The binder covered a mixed surface on a LysM domain-containing protein: a strand with backbone groups open to hydrogen bonding, a hydrophobic patch of valine, leucine and tyrosine, and an arginine on a short helix.

The target sequence was: MAKYSNTSPYFNTSENNISLDFLVPRTITAEPDDVTYTITRTYAYRPDLLAFDLYGTPRLWWVFAQRNPDVIEDPIYDFAPGRTIQLPKLSNLKNDLGI

The starting binder was an antibody Fv: VH: QVQLVQSGAEVKKPGASVKVSCKGSGYTFTKYNMHWVRQAPGQRLEWIGEIIPNFDFPKYNQKFKGRVTLTVDISASTAYMELSSLRSEDTAVYYCARVLDEYNSFIWGQGTLVTVSS VL: DVVMTQSPLSLPVTPGEPASISCRSSQSLVAKDGKNFLNWYLQKPGQSPQLLIYGASNRASGVPDRFSGSGSGTDFTLKISRVEAEDVGVYYCMQGWDEPLTFGQGTKVEIK

Predicted starting complex, target first:
């Protein structure tokens, strides 16, 4: 059989961001200055939109799930209106992520 | 006991600006969003917008886009709403309101009457 | 925008009798977990609004038992089992579901 390292069935075309995030868990430290926020319908299933508005980039969409594992298991489908989450500040994210 | 104490009543002429302050106490100011709502005479309550204190990220009702600015001074635990290019229909009581719970219910300041008259 | 419609807009009552106020939203306010993002406020004459009911049915702290809320999705009701003189004012429903956050027209409750 041929090697399957690049034939992962899940995310050949989408593995750049989504599948890599799932394979390499990132730690987002809880901080005293995290903001308590209830997701509204404006951002329903769109953590990329909230990340863009808060951090200036949609690429940090995954941080809400990592910071809020008790509330958000699936980063997209659990990003539902009425869920209350903690929002990390960008300065703290930069420290956690080495950026 | 959460308290929201607003600045005093204002009388303005059309075309001027007004800046209303709202000092929060009895809670960690940076943990919760601050909302602004107004009530013109004989009109329903009308949401102006909100600001997340730690993110310098205001959101506005499109009706007020371009005329309203929401800011915070974290060190003073104070939120500000500035409304420019005032018209007579902007005469209203302006409230700050802090999000109280996960249902986006509010606890309200005492209100600030802004009167716009020529 | 989510449109909130209250009925009636004016409600004269006799003290001791029940009162009922309806609120209808143009969109469902119920989340997947069953929570309803509908809140009720009372604005007494000369005062700022004060919270009565949150999440459709939960009484806020200090609110008497004669106030109750019910409903789900798009249809909600506030009931006062026995109206007292101190209950006069304008009652508002508010949706906390979608931006812009919106209020009903208000229901003016007054003693006849």
């Amino acid at each position: 059989m041929a090697k399957y390292s690049n034939t992962s069935p899940y995310f050949n075309t989408s593995e750049n961001n989504i599948s890599l995030d799932f394979l390499v868990p990132r730690t987002i430290t809880a901080e005293p200055d995290d903001v308590t926020y209830t997701i509204t319908r404006t951002y329903a299933y769109r953590p990329d939109l909230l990340a863009f508005d808060l951090y200036g980039t949609p690429r940090l969409w995954w941080v809400f799930a990592q910071r809020n594992p008790d509330v958000i298991e699936d980063p997209i489908y659990d990003f539902a209106p009425g869920r209350t989450i903690q929002l990390p500040k960008l300065s703290n994210l930069k420290n956690d992520l080495g950026i | 006991q959460v308290q929201l104490v607003q600045s005093g009543a204002e009388v303005k002429k059309p075309g001027a600006s007004v800046k209303v302050s709202c000092k929060g106490s009895g809670y960690t100011f940076t943990k919760y969003n601050m909302h602004w709502v107004r009530q013109a005479p004989g009109q329903r309550l009308e949401w102006i917008g909100e600001i997340i204190p730690n993110f310098d990220f205001p959101k506005y009702n499109q009706k007020f886009k371009g005329r309203v600015t929401l800011t915070v001074d974290i060190s003073a635990s104070t939120a500000y709403m500035e409304l420019s290019s005032l018209r007579s229909e902007d005469t209203a009581v302006y409230y700050c309101a802090r999000v109280l719970d996960e249902y986006n219910s509010f606890i309200w300041g005492q209100g600030t009457l802004v009167t716009v008259s020529s | 925008d989510v449109v909130m419609t209250q009925s009636p807009l004016s409600l004269p009552v006799t003290p001791g009798e029940p009162a009922s106020i309806s609120c209808r939203s143009s969109q469902s306010l119920v989340a997947k977990d069953g929570k309803n993002f509908l809140n009720w406020y009372l604005q007494k004459p000369g005062q700022s609004p004060q919270l009565l009911i949150y999440g459709a049915s939960n009484r806020a702290s200090g609110v008497p038992d004669r106030f109750s809320g019910s409903g789900s999705g798009t249809d909600f009701t506030l009931k006062i089992s026995r109206v007292e003189a101190e209950d006069v004012g304008v009652y508002y429903c508010m949706q906390g579901w979608d931006e812009p956050l919106t209020f009903g027209q208000g229901t003016k409750v007054e003693i006849k």

Residues are numbered sequentially along each chain, without an antibody numbering scheme, and those called heavy or light belong to the binder. All structures and binding outcomes here were computed, not measured. Each variant was compared with the parent sequence, the best design up to that point.

Editing light Asp98 to Thr made the modelled interaction much weaker. In CDR-L3, the aspartate had rested against target Arg41 and formed a salt bridge with it. The variant had no reliable pose, but losing the negative charge that paired with the arginine was a likely cause.

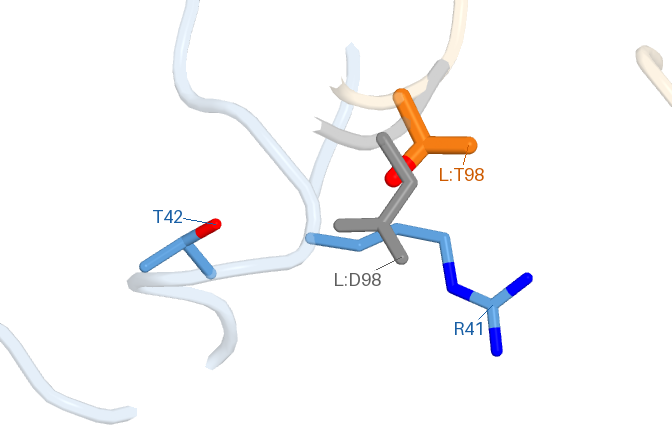
Light Asp98 to Thr near target Arg41 and Thr42, with the old side chain in gray, the new one in orange and target residues in blue. The close-ups each come from a single predicted structure, whose polar contacts are dashed; the discussion ignores those that don't recur across predictions.

Heavy Leu100 to Asp, in CDR-H3, was strongly disfavored by the calculation. The leucine had no steady contact with the target and the variant could not be placed confidently, so contacts did not explain the result. A charge in place of a hydrophobic side chain may have disturbed the loop.

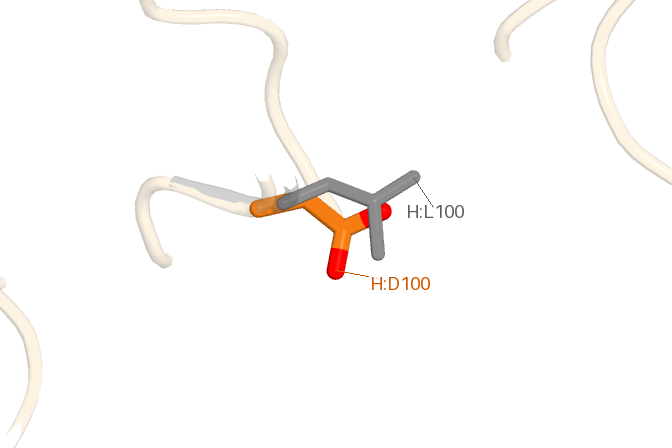
Heavy Leu100 to Asp, with no target residue close enough to be drawn.

With light Glu99 to Ser, predicted affinity fell. This CDR-L3 glutamate had only grazed target Thr40 and Thr42, and the serine's placement was uncertain. Such light contact explained little, though negative charge may have been useful in the neighborhood of target Arg41.

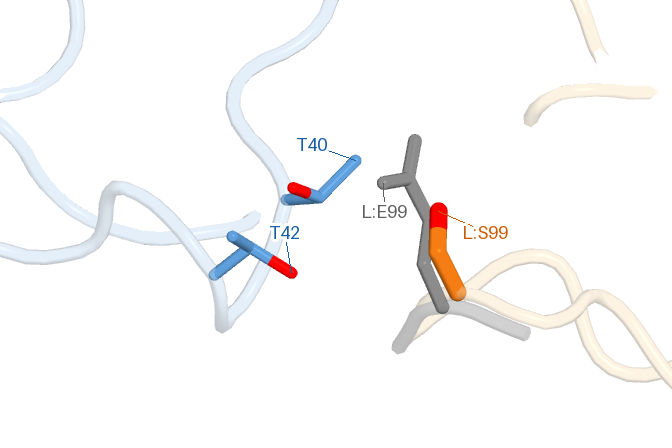
Light Glu99 to Ser beside target Thr40 and Thr42.

Heavy Lys31 to His and heavy Ile52 to Tyr, made together, were predicted to impair binding severely. The CDR-H1 lysine had hydrogen-bonded to target Gln86 and the backbone of target Asp34, while its own backbone paired with that of target Thr36. The CDR-H2 isoleucine had lain against target Val35 and Tyr37. No dependable pose emerged. Histidine may have lacked reach, or tyrosine may have been too bulky, but the effects could not be separated.

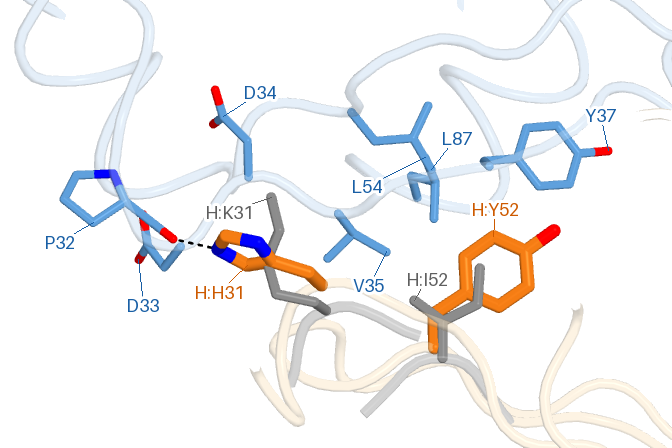
Heavy Lys31 to His and heavy Ile52 to Tyr, with target residues including Asp34, Val35 and Tyr37.

For heavy Phe55 to Tyr, the predicted effect was strongly negative. This CDR-H2 ring had nestled among target Val35, Leu54, Tyr55 and Leu87. Tyrosine adds only a hydroxyl, yet the variant had no convincing pose, suggesting that the hydrophobic patch had little room for a polar group.

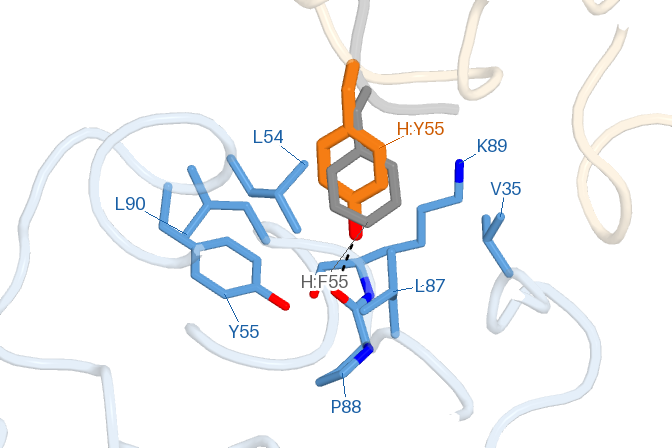
Heavy Phe55 to Tyr among target Val35, Leu54, Tyr55 and Leu87.

Predicted affinity fell sharply with heavy Lys31 to Pro. Proline has neither a backbone NH nor a side-chain amine, so it probably could not sustain the lysine's set of hydrogen bonds to target Asp34, Thr36 and Gln86. Its own contacts remained uncertain.

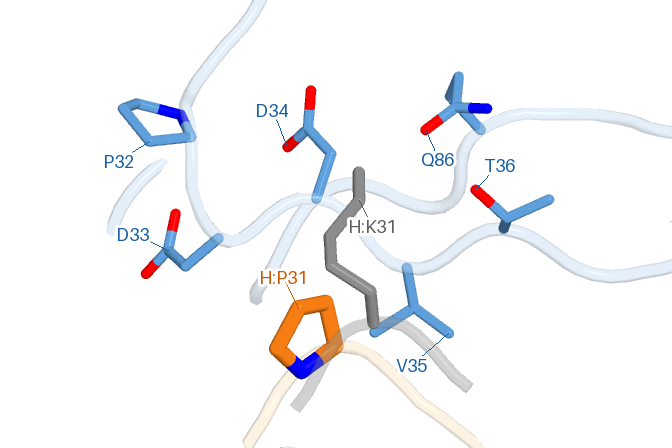
Heavy Lys31 to Pro near target Asp34, Thr36 and Gln86.

Light Leu101 to Tyr, in CDR-L3, made the modelled interaction stronger. The leucine had made no lasting target contact, whereas the tyrosine just reached target Thr40. That touch was a thin explanation, and the larger ring may also have supported the loop. The variant became the parent sequence.

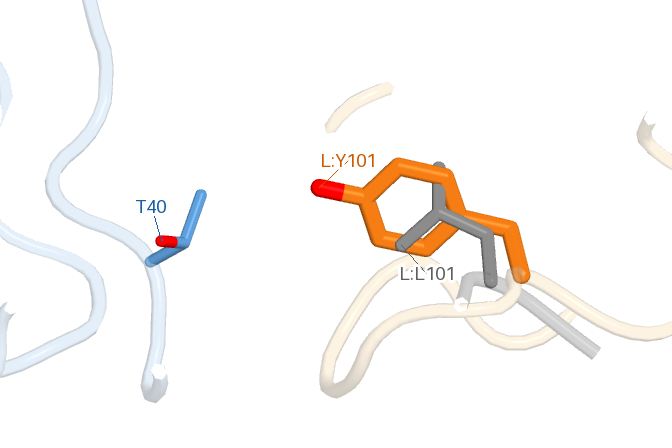
Light Leu101 to Tyr beside target Thr40.

The combination of heavy Asn54 to Arg and heavy Asp101 to Asn was favored by the calculation. In CDR-H2, the arginine kept the asparagine's packing against target Val35 and Lys89, but lost a hydrogen bond to the backbone of target Asp33 and brought positive charge close to that lysine. Heavy position 101, in CDR-H3, had no steady target contact before or after. Elsewhere, heavy Lys59 gained a hydrogen bond to target Thr42, and heavy Ile52 lost its packing against target Val35. Neither edit could be credited alone for this mixed exchange, and both were carried forward.

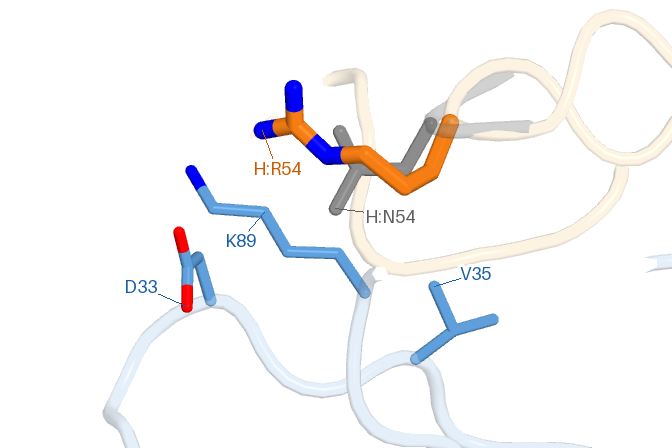
Heavy Asn54 to Arg near target Asp33, Val35 and Lys89.

Pairing heavy Lys31 to Asp with light Lys32 to Ser had a large negative effect on predicted binding. The heavy lysine had held its hydrogen bonds to target Asp34, Thr36 and Gln86, and the light lysine, in CDR-L1, had one to target Tyr45. The shorter replacements may have fallen short of their partners, although the lack of a trustworthy pose left this open.

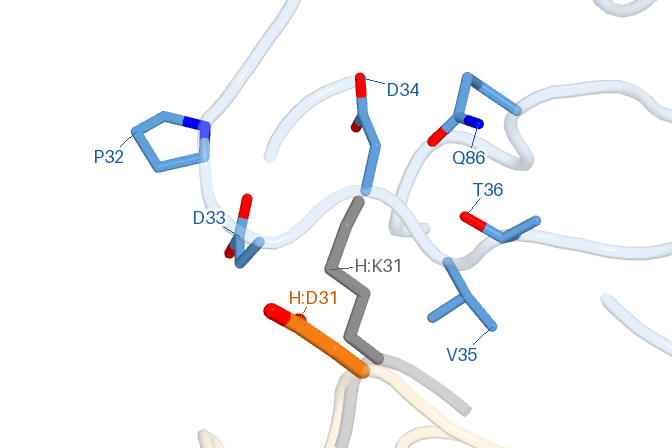
Heavy Lys31 to Asp near target Asp34, Thr36 and Gln86.

A variant carrying heavy Phe55 to Glu and light Lys32 to Tyr was heavily disfavored by the calculation, and its placement was unresolved. The phenylalanine had covered the hydrophobic patch and also contacted target Lys89. Burying a carboxylate there would probably be costly, though losing the light lysine's bond to target Tyr45 could have contributed.

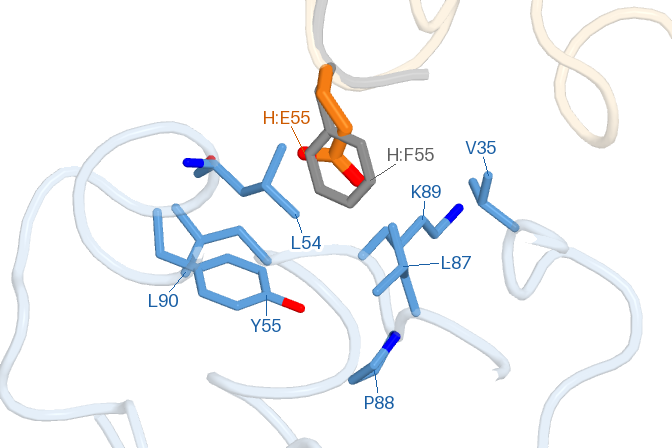
Heavy Phe55 to Glu, laid onto the parent sequence's pose, among target Val35, Leu54, Tyr55, Leu87 and Lys89.

Predicted affinity rose with light Lys32 to Arg. The arginine kept the hydrogen bond to target Tyr45, packed against target Tyr77 and bonded to its backbone, and formed a salt bridge with target Asp78. Its broad guanidinium group can serve several partners at once, which apparently outweighed the nearby positive charge of target Arg83. Light Glu99 also settled against target Thr40. The edit joined the parent sequence.

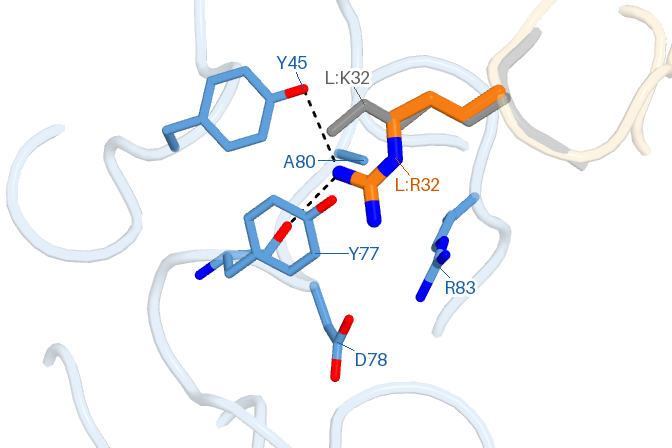
Light Lys32 to Arg with target Tyr45, Tyr77, Asp78 and Arg83.

Heavy Tyr32 to Gln, in CDR-H1, left the modelled interaction far weaker. The tyrosine had leaned on target Thr36. The variant gave no firm pose, but a flexible, polar glutamine was plausibly a poor substitute for the ring's flat packing surface.

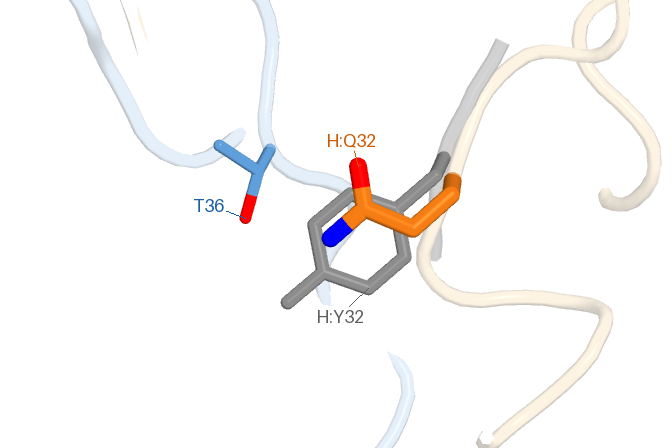
Heavy Tyr32 to Gln beside target Thr36.

In the same loop, heavy Thr30 to Trp was predicted to impair binding greatly. The threonine had merely brushed target Val35, so there was little contact to lose. The tryptophan could not be located with confidence, and its bulk may have crowded the loop's approach to the target.

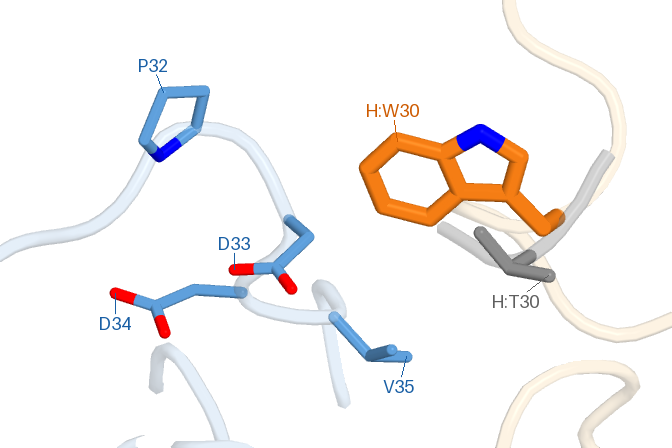
Heavy Thr30 to Trp near target Pro32, Asp33, Asp34 and Val35.

The calculation strongly disfavored heavy Phe55 to Val and offered no clear pose. Valine is hydrophobic, but was probably too small to span target Val35, Leu54, Tyr55, Leu87 and Lys89 as the ring had. Alongside the tyrosine and glutamate variants, this suggested that the patch needed both a nonpolar side chain and a close fit.

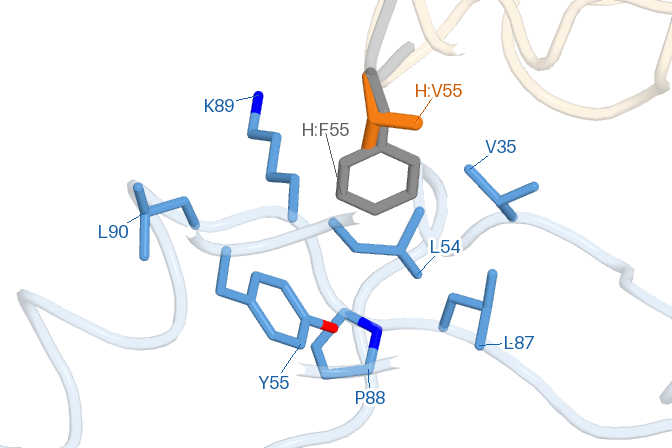
Heavy Phe55 to Val, laid onto the parent sequence's pose, among target Val35, Leu54, Tyr55, Leu87 and Lys89.

Heavy Arg54 to Ala was predicted to improve binding. The arginine had packed against target Val35 and Lys89, while alanine only skimmed them. Relief of charge repulsion with that lysine seemed to be worth more than the lost packing, a reminder that an edit accepted in a pair need not be ideal. Alanine was kept, although it was never compared directly with the original asparagine.

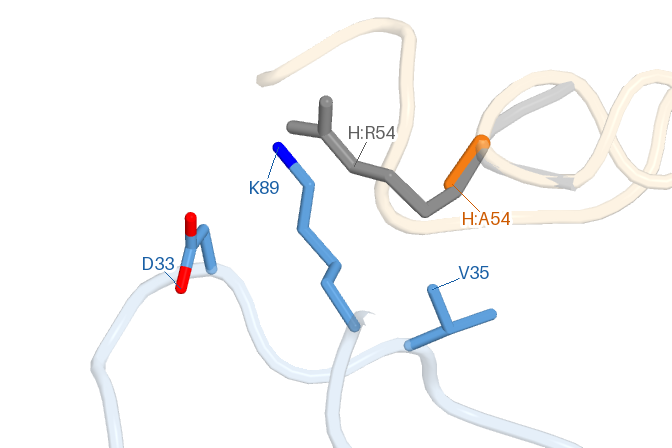
Heavy Arg54 to Ala near target Asp33, Val35 and Lys89.

Made on its own, heavy Lys31 to Asp caused a steep fall in predicted affinity, so it did not need an accompanying light-chain edit to do harm. The lysine had still bonded to target Asp34, Thr36 and Gln86, and the variant had no reliable pose. Aspartate is short, cannot replace the amine as a hydrogen-bond donor, and may have been repelled by target Asp33 and Asp34.

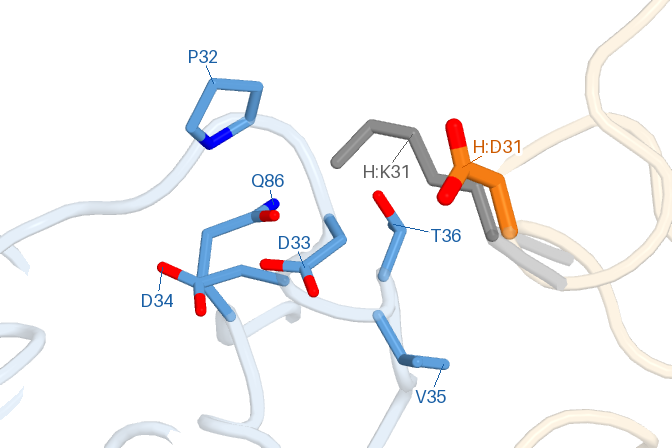
Heavy Lys31 to Asp with target Asp33, Asp34, Thr36 and Gln86.

The best design overall carried heavy Asn54 to Ala, heavy Asp101 to Asn, light Lys32 to Arg and light Leu101 to Tyr. Its modelled interaction was much stronger than that of the start, and its interface was predicted with confidence.

Its sequence was: VH: QVQLVQSGAEVKKPGASVKVSCKGSGYTFTKYNMHWVRQAPGQRLEWIGEIIPAFDFPKYNQKFKGRVTLTVDISASTAYMELSSLRSEDTAVYYCARVLNEYNSFIWGQGTLVTVSS VL: DVVMTQSPLSLPVTPGEPASISCRSSQSLVARDGKNFLNWYLQKPGQSPQLLIYGASNRASGVPDRFSGSGSGTDFTLKISRVEAEDVGVYYCMQGWDEPYTFGQGTKVEIK

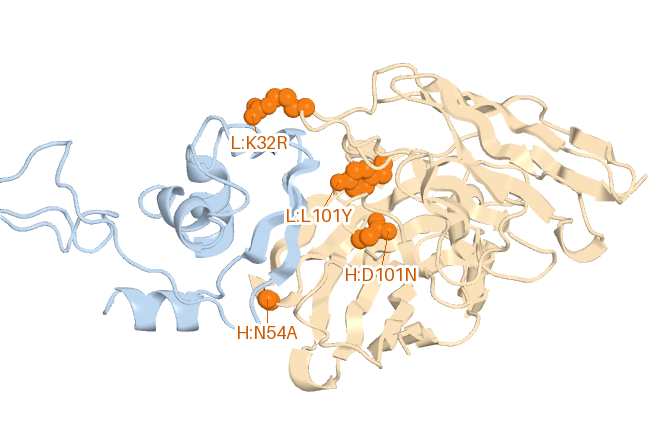
The whole final complex, with the target in pale blue, the binder in pale orange and side chains that differ from the start as orange spheres.

On the heavy chain, the predictions favored phenylalanine at position 55 for the target's hydrophobic patch, flanked by nonpolar Ile52 and Phe57. Along the target strand, they favored the long, positive hydrogen-bond donor heavy Lys31 and the aromatic heavy Tyr32. Beside target Lys89, a small, neutral residue at heavy 54 did better than arginine.

On the light chain, they favored acidic Asp98 facing target Arg41, which light Gln27 and Trp97 also contacted, with light Glu99 and Tyr101 nearby. Arginine suited light 32, where it engaged target Tyr77 and Asp78, although its bond to target Tyr45 was absent from the final model. The predictions argued against shrinking heavy Phe55 or making it polar, replacing heavy Lys31 or Tyr32, removing the CDR-L3 acids, and placing a bulky ring at heavy 30 or a negative charge at heavy 100.